Antibody Fv designs against a DUF4219 domain-containing protein

The binder covers a largely helical surface and its neighbouring loops on a DUF4219 domain-containing protein from Ophiocordyceps polyrhachis-furcata BCC 54312, where exposed hydrophobic side chains sit among charged ones. Every structure and outcome here is a computed prediction, with no laboratory measurement behind it.

Target sequence, possibly one domain of the protein: MGRDFEVSREKYSFAKLSGSGNYTHWALRMDSLLIREKLQGALGSIAHNKSEDALALIRLQLEDGPLTQIMHLRSAKEAWDKLKDLYNPGYAL

Starting Fv: VH: EVQLVESGGGLVQPGGSLRLSCAASGFTFDDYDMHWVRQAPGKGLEWVASIRLEYGRTYYADSVKGRFTISADTSKNTAYLQMNSLRAEDTAVYYCARDNGFDSFDYWGQGTLVTVSS VL: DIQMTQSPSSLSASVGDRVTITCRASQSVLFYLAWYQQKPGKAPKLLIYSAINLQSGVPSRFSGSRSGTDFTLTISSLQPEDFATYYCQQGFSRPWTFGQGTKVEIK

Backbone model:
């Protein structure tokens, strides 16, 4: 399927990760996007062969603050886990 | 060699207090989150409390919130669980566990038994 | 709170059997799922973290998989030392919660 299915702004439009206030909803929507693109496996393993594609999509869904925190990371799994560590607050129900 | 050793368990009456200790060795203590997990006799595992040492943040299960306090002394490589206002349902083996950085517990102590009984 | 439901609660199997244990989350936990083995009188031992990653020192006959909110632990060829109780645990949202356990017994 190559690059024929490029992500468009309208097709994947949801709020970018801005911080702890929207992490949970962002993470669930991002996971759903990665599942639809058949990239979710990249979140389970650093060495996944689709890691670069998944990382690119994750970066596109980050505001500048979160992007700065993970821009040095080279894998989707590392970025994903770092974002949870930084922005997933203690669960306050 | 990563080791976690719990101590401080014992028999206590309802309403009493105990302090558990978890002595850590074989790793850089300050780099890891620490947890307490308990197991009532013949039952499954229940998370109790966590401490994130990097940020000094603590978290508690609702069943113990307000009664238990997790803390750490990094100069002694030791985590603590202060348990106040103990109830019969707090009877369990208490394990301390190290977080592997992915909210999973890669090393566990052998546990210390707390029995709350009249 | 996220409930973790294991199935089956117990099973009997022979050495050499392929064993599958399932864990279902009541809502999404992404890949934040661990599997533990516990033998009587012993502390739990981590087998799998992040749903699919084998913990160091754990035999390769253990594997994990994710399909949505359903997670599977597989033992490809059961060994005598594998008779134990197995627990899943979600690490996505506090409180961290465990499944009720699956006891694997000798047939």
């Amino acid at each position: 399927m190559g690059r024929d299915f490029e992500v468009s702004r309208e097709k994947y439009s949801f709020a970018k990760l801005s911080g702890s206030g929207n992490y949970t909803h962002w993470a669930l929507r991002m996971d759903s996007l990665l599942i639809r693109e058949k990239l979710q496996g990249a979140l389970g393993s650093i060495a996944h062969n689709k890691s670069e594609d998944a990382l690119a999509l994750i970066r596109l869904q980050l505001e500048d603050g979160p992007l700065t925190q993970i821009m040095h990371l080279r894998s989707a799994k590392e970025a994903w886990d770092k974002l949870k560590d930084l922005y997933n607050p203690g669960y306050a129900l | 060699e990563v080791q976690l050793v719990e101590s401080g368990g014992g028999l206590v009456q309802p309403g009493g207090s105990l302090r558990l200790s978890c002595a850590a060795s074989g790793f850089t203590f300050d780099d890891y989150d620490m947890h307490w997990v308990r197991q009532a006799p013949g039952k499954g595992l229940e998370w109790v409390a966590s401490i994130r040492l990097e940020y000094g943040r603590t978290y508690y299960a609702d069943s113990v919130k307000g009664r238990f306090t997790i803390s750490a002394d990094t100069s002694k490589n030791t985590a603590y669980l202060q348990m106040n206002s103990l109830r019969a349902e707090d009877t369990a083996v208490y394990y301390c566990a190290r977080d592997n950085g992915f909210d999973s517990f890669d090393y566990w102590g052998q546990g210390t038994l707390v029995t709350v009984s009249s | 709170d996220i409930q973790m439901t294991q199935s089956p609660s117990s099973l009997s199997a022979s050495v050499g059997d392929r064993v599958t244990i399932t864990c279902r989350a009541s809502q999404s936990v992404l890949f934040y799922l661990a599997w533990y083995q516990q033998k009587p009188g012993k502390a739990p031992k981590l087998l799998i973290y992040s749903a699919i990653n084998l913990q160091s020192g754990v035999p390769s006959r253990f594997s994990g998989s994710r399909s949505g909110t359903d997670f599977t632990l597989t033992i490809s060829s059961l060994q005598p030392e594998d008779f134990a109780t197995y627990y899943c645990q979600q690490g996505f949202s506090r409180p961290w919660t465990f499944g009720q356990g699956t006891k694997v017994e000798i047939k």

Binder residues carry H: for the heavy chain or L: for the light chain, and target residues have no prefix. Numbering runs sequentially along each chain. The baseline is the best design so far, initially the starting Fv.

L:F31L with L:R94Y yields a binder predicted to grip the target less firmly than the baseline. In the baseline, L:F31 in CDR-L1 rests against Q40, L43 and G44, while L:R94 in CDR-L3 lies on G90 and Y91. The variant has no reliable pose, so its contacts are unknown. Leucine may cover the first patch less well than a flat ring, but the swaps cannot be separated, and both are dropped.

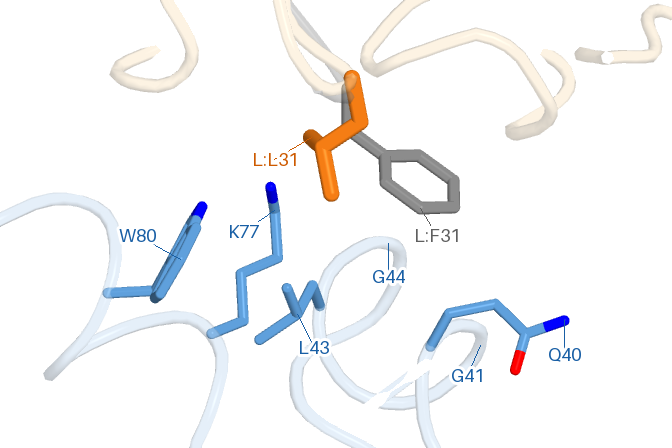
L:F31L near Q40, L43 and G44, with the old side chain gray, the new one orange and target residues blue. Only one of the repeated predictions is pictured each time, with dashes for its possible hydrogen bonds; a bond that most other predictions lack is treated as absent in the text.

If H:Y55N, L:Y32V, L:N53T and L:S93A were made, binding would probably be compromised. No convincing pose emerges, and the baseline stays. H:Y55 only grazes D85 and L:S93 has no lasting contact, but L:N53 hydrogen-bonds to the G44 backbone. L:Y32 is the likeliest loss, since it lies against W80 and K84 and hydrogen-bonds to D81, a double role valine cannot fill.

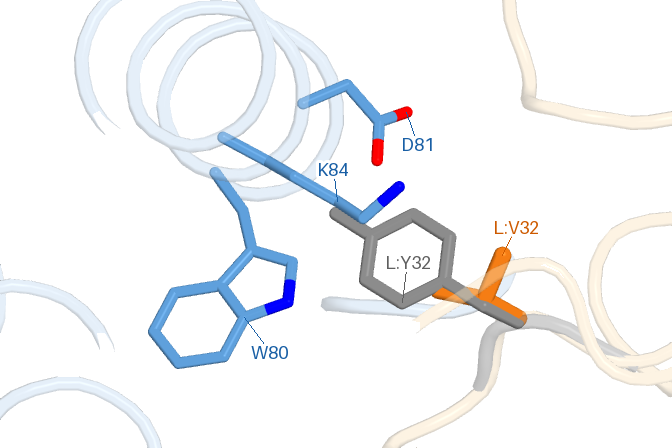
L:Y32V laid onto the earlier pose, beside W80, D81 and K84.

With L:L30F and L:F92W, the binder is predicted to bind more readily. L:F30 keeps leucine's contacts with D31 and W80 and also reaches A27 and L28. L:W92 retains the backbone hydrogen bond to N88 and now presses against Y23, K84 and N88, while H:D103 gains contact with Y91. Broader coverage of the helices plausibly helps, and the pair enters the baseline.

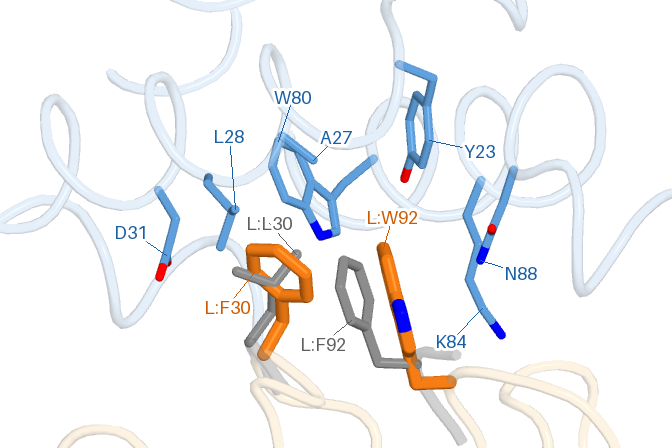
L:F92W and L:L30F among Y23, A27, L28, W80, K84 and N88.

Combining H:D30S, L:F30L, L:F31I and L:W92F makes predicted binding weaker. H:D30 has no stable contact to lose, but the other swaps shrink three aromatic side chains that together span the surface from Y23 to G44. With the pose uncertain, no single swap can be blamed, and none is kept.

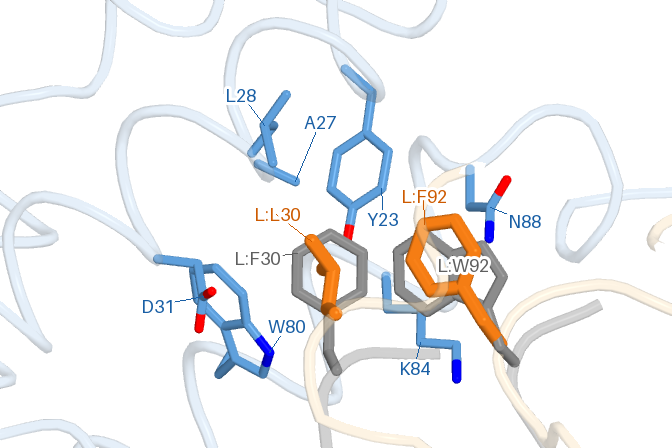
L:W92F and L:F30L near Y23, A27, L28, W80 and N88.

Following L:F30Y and L:F31H, the binder is expected to bind much less tightly. Both positions stay aromatic but become more polar, one facing A27, L28 and W80 and the other L43. Burying polar atoms there without partners may be costly, though the model offers no dependable pose to check. The baseline is unchanged.

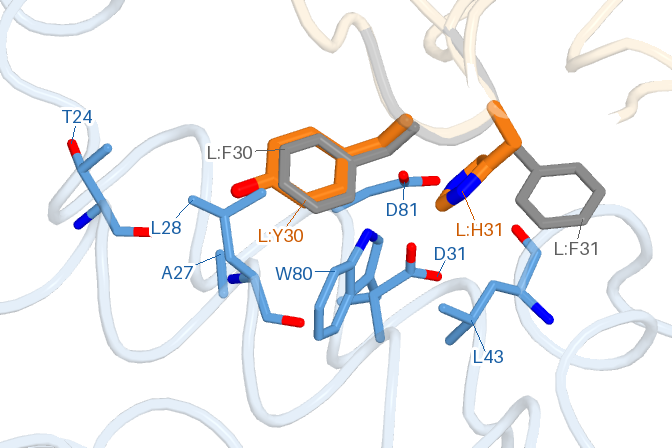
L:F31H and L:F30Y laid onto the earlier pose, near A27, L28, L43 and W80.

L:W92L alone yields a binder predicted to grip the target far more firmly. Leucine gives up tryptophan's packing against Y23 and N88 but keeps the K84 contact and the backbone bond to N88. Next door, L:S93 gains a hydrogen bond to N88. The bulky indole may have kept CDR-L3 from settling, so touching more residues need not mean a better fit. This becomes the baseline.

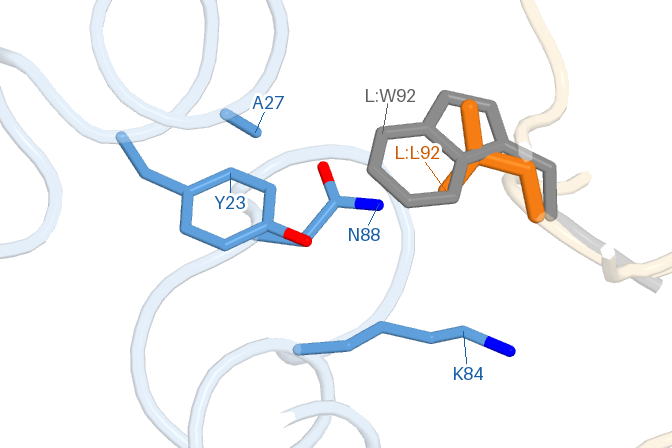
L:W92L beside Y23, K84 and N88.

If H:D103R and L:Y32F were made, binding would probably be severely compromised. H:D103 in CDR-H3 forms a salt bridge with K84 and both touches and hydrogen-bonds to Y91. Arginine would set a positive charge beside that lysine, while phenylalanine lacks the hydroxyl L:Y32 can offer D81. Either could explain the failure to find a clear pose, and both are discarded.

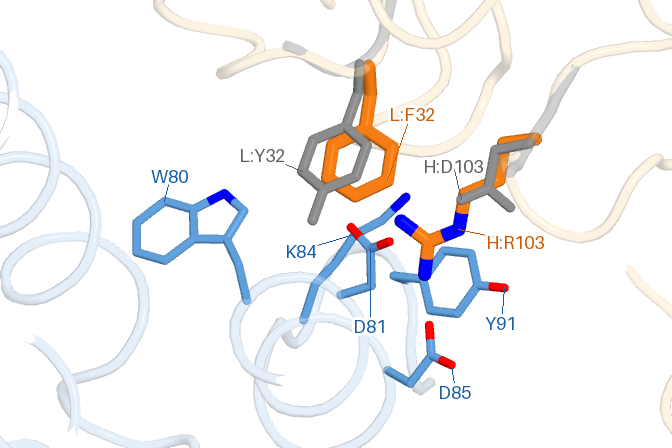
H:D103R and L:Y32F laid onto the earlier pose, near D81, K84 and Y91.

Carrying H:D103S, L:Y32R, L:S50M and L:L92P, the binder is predicted to bind far less readily. Its pose is unresolved. The swaps remove the acid facing K84, replace the ring on W80 with a positive charge, forfeit the L:S50 hydrogen bond to K77, and constrain the backbone that bonds to N88. The baseline stands.

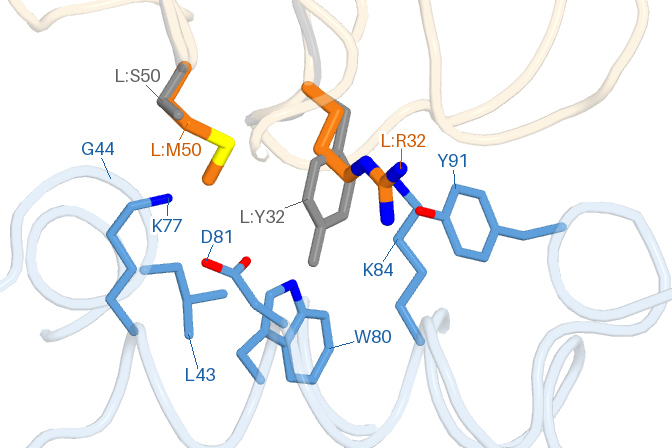
L:Y32R and L:S50M laid onto the earlier pose, near K77, W80, D81 and K84.

L:F31Y with L:Y32A makes predicted binding much weaker. The first adds a hydroxyl to the ring by L43 and G44, and the second strips away the ring covering W80 and K84. Without a trustworthy pose their shares of the loss are unknown, and neither is retained.

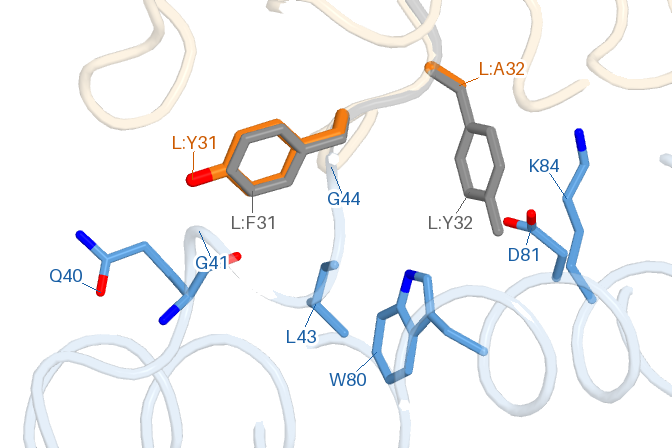
L:F31Y and L:Y32A laid onto the earlier pose, near L43, G44, W80 and K84.

Following H:D103W alone, the binder is expected to bind far less tightly. The model cannot place it with confidence. Tryptophan has no charge to pair with K84 and is much larger than aspartate, so lost attraction and crowding near Y91 are both plausible causes. Aspartate stays.

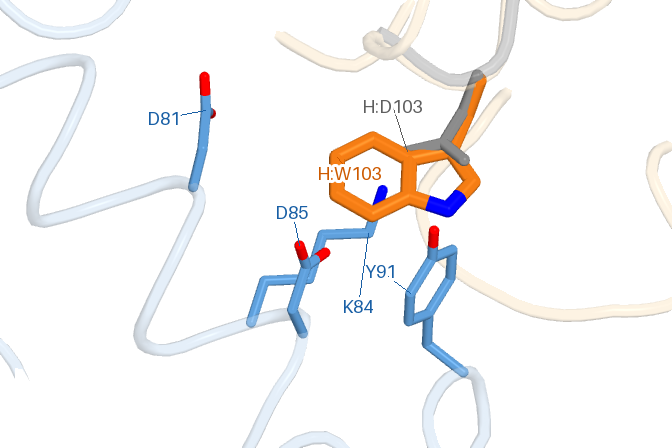
H:D103W laid onto the earlier pose, beside K84 and Y91.

L:F31N yields a binder predicted to grip the target much less firmly. This single swap is enough to leave the pose in doubt. A small polar amide is probably a poor substitute for a phenyl ring against Q40, L43 and G44, where glycine exposes the helix backbone to a flat partner. Phenylalanine is kept.

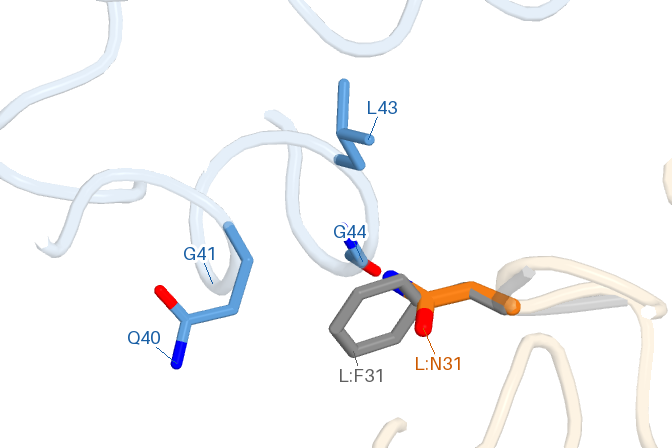
L:F31N laid onto the earlier pose, beside Q40, L43 and G44.

If L:F30M and L:F31H were made, binding would probably suffer badly. Flexible methionine replaces the rigid ring on A27, L28, D31 and W80, and histidine again brings polarity toward L43. No firm pose results. Both designs containing L:H31 fare poorly, but each also alters L:F30, so histidine's part is unproven. The baseline holds.

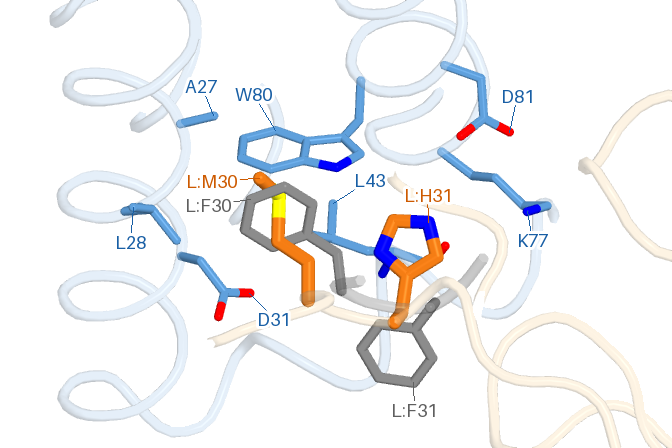
L:F30M and L:F31H near A27, L28, L43 and W80.

With H:Y59I, L:G91N, L:L92F and L:R94Y, the binder is predicted to bind more readily. L:F92 recovers packing against Y23 and N88 with less bulk than tryptophan. L:Y94 keeps the backbone-to-backbone bond with G90 and lies against Y91, where arginine bonded to the backbone. In CDR-H2, H:R52 gains a hydrogen bond to Y91 and H:R57 one to its backbone.

There are losses too: H:I59 lets go of L93, L:N91 only brushes K84 where glycine made a backbone bond, and L:W96 no longer touches Y91. The gain may come from a better fit around the target's terminal loop, but it belongs to the set, especially as L:R94Y also appears in an earlier losing pair. All four swaps enter the baseline.

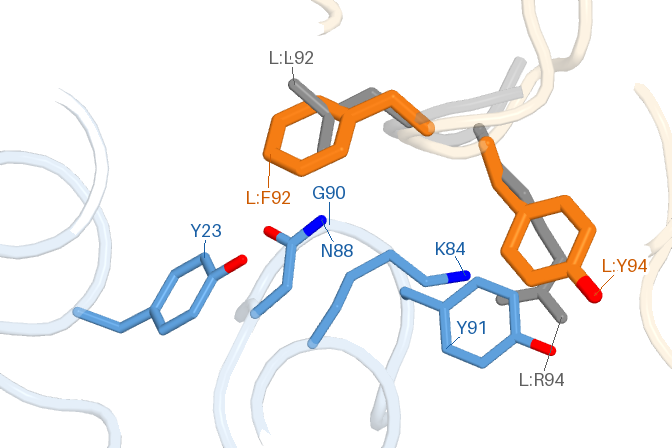
L:L92F and L:R94Y near Y23, N88, G90 and Y91.

Together, H:D103V, L:Y32K, L:I52L and L:S93D make predicted binding far weaker. The pose is indeterminate. K84 would lose its acidic partner and face another lysine in place of a ring, which seems the likeliest cause. The L:I52 contact with G44 and the L:S93 contacts with N88 and G90 are also at risk. Nothing carries forward.

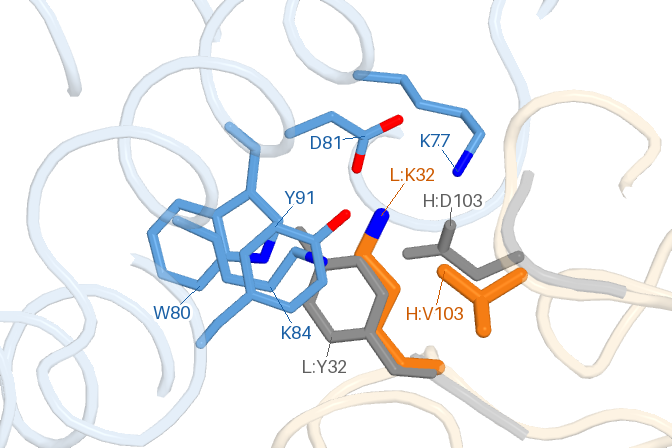
L:Y32K and H:D103V laid onto the earlier pose, near W80, D81, K84 and Y91.

Following H:R57V, H:F102L, L:S50K and L:N91Y, the binder is expected to bind much less tightly. H:V57 loses arginine's bonds to the Y91 and A92 backbone and its contact with L93, and H:L102 sits on D81 instead of K77. L:K50 forms a salt bridge with D81 but brings its charge close to K77, which serine hydrogen-bonded. H:D103, though unchanged, loses both K84 and Y91. Gains such as a backbone bond from L:Y91 to K84 and a salt bridge from H:R52 to D85 apparently cannot compensate, and the set is dropped.

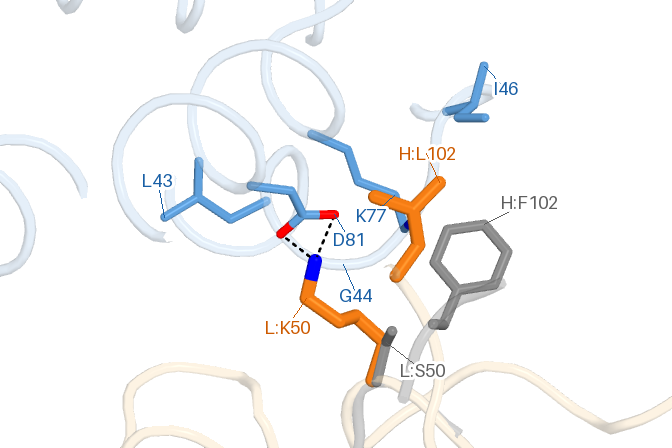
L:S50K and H:F102L near G44, K77 and D81.

The combination of L:Y32G, L:S50D, L:N53S and L:Y94R yields a binder predicted to grip far less firmly. L:D50 makes a salt bridge with K77, L:S53 preserves the bond to G44, and L:R94 still engages G90 and Y91. However, L:G32 makes none of tyrosine's contacts with W80, D81 and K84, which is probably the main cost. The bonds from H:R57 to Y91 and from L:S93 to N88 also disappear. The baseline remains.

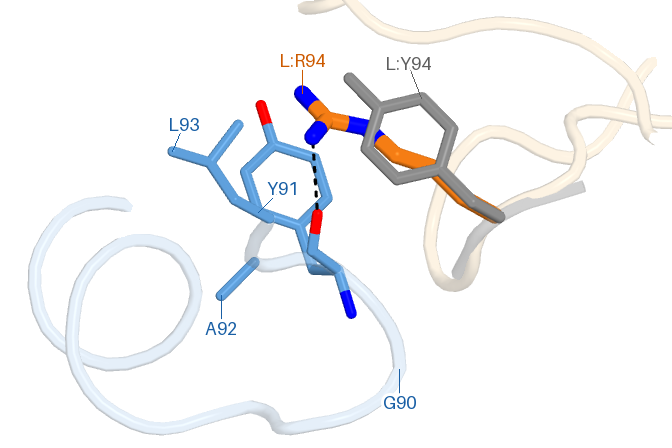
L:Y94R beside G90, Y91 and A92.

If L:F30L alone were made, binding would probably be greatly compromised. Leucine touches the same A27, L28, D31 and W80, so local contacts do not explain the drop. Farther off, H:D103 loses Y91 and H:R52 trades its bond to Y91 for a salt bridge with D85, while H:R57 and H:I59 gain packing on Y91 and G90. The ring may help set how the whole Fv sits, and it stays.

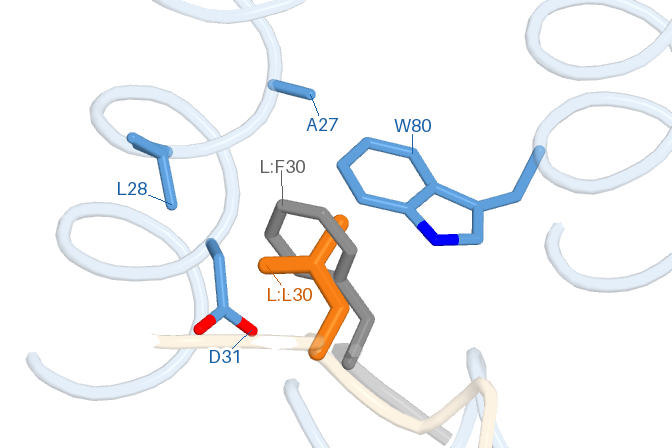
L:F30L beside A27, L28, D31 and W80.

With H:D103N, the binder is predicted to bind less readily. Asparagine keeps the packing and hydrogen bond with Y91 but loses the salt bridge to K84. Because the two side chains are nearly the same shape, this suggests that the charge itself contributes. Aspartate is retained.

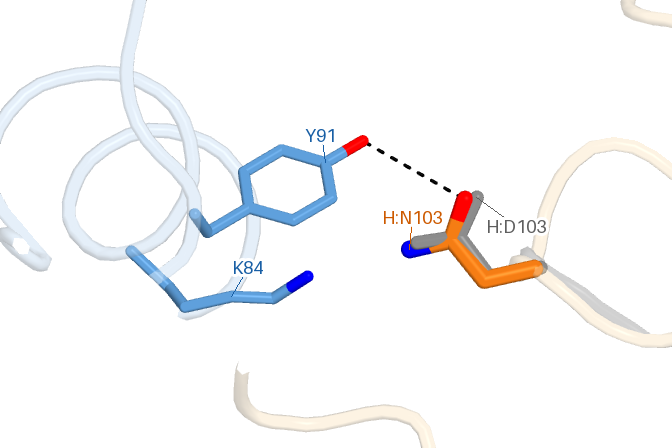
H:D103N beside K84 and Y91.

The best design overall is the one made by H:Y59I, L:G91N, L:L92F and L:R94Y. It differs from the start by H:Y59I, L:L30F, L:G91N and L:R94Y, with L:F92 back to its original identity. Its interface is modelled with confidence, and it is predicted to bind far better than the starting Fv.

Final Fv: VH: EVQLVESGGGLVQPGGSLRLSCAASGFTFDDYDMHWVRQAPGKGLEWVASIRLEYGRTIYADSVKGRFTISADTSKNTAYLQMNSLRAEDTAVYYCARDNGFDSFDYWGQGTLVTVSS VL: DIQMTQSPSSLSASVGDRVTITCRASQSVFFYLAWYQQKPGKAPKLLIYSAINLQSGVPSRFSGSRSGTDFTLTISSLQPEDFATYYCQQNFSYPWTFGQGTKVEIK

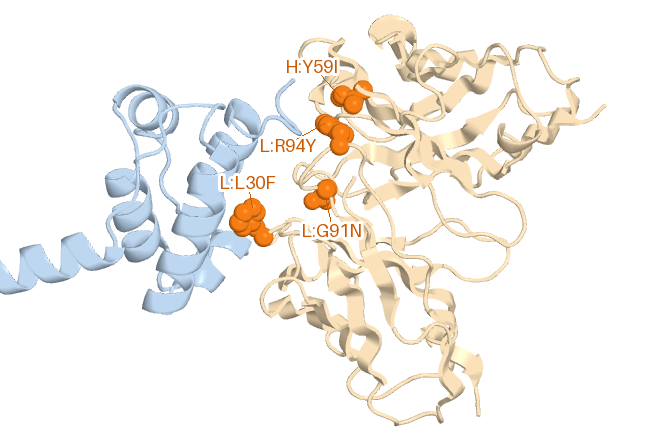
The final complex, with the target pale blue, the binder pale orange and side chains that differ from the start as orange spheres.

The predictions favor three neighbouring rings in CDR-L1: L:F30 over A27, L28 and W80, L:F31 over Q40, L43 and G44, and L:Y32 against W80, K84 and D81. Single swaps support the first two, while L:Y32 is only ever changed alongside other positions. They also favor a small acid at H:D103, pairing with K84 and touching Y91.

Near Y23 and N88, the predictions favor a moderately sized hydrophobic residue, L:L92 or L:F92, with its backbone bond to N88 intact. The best design holds the G90 to L93 loop with H:R52, H:R57, L:S93 and L:Y94, though their separate contributions are untested. What they disfavor is shrinking the CDR-L1 rings or making them more polar, removing the charge of H:D103, using tryptophan at L:92, and probably placing positive charges beside K77 or K84.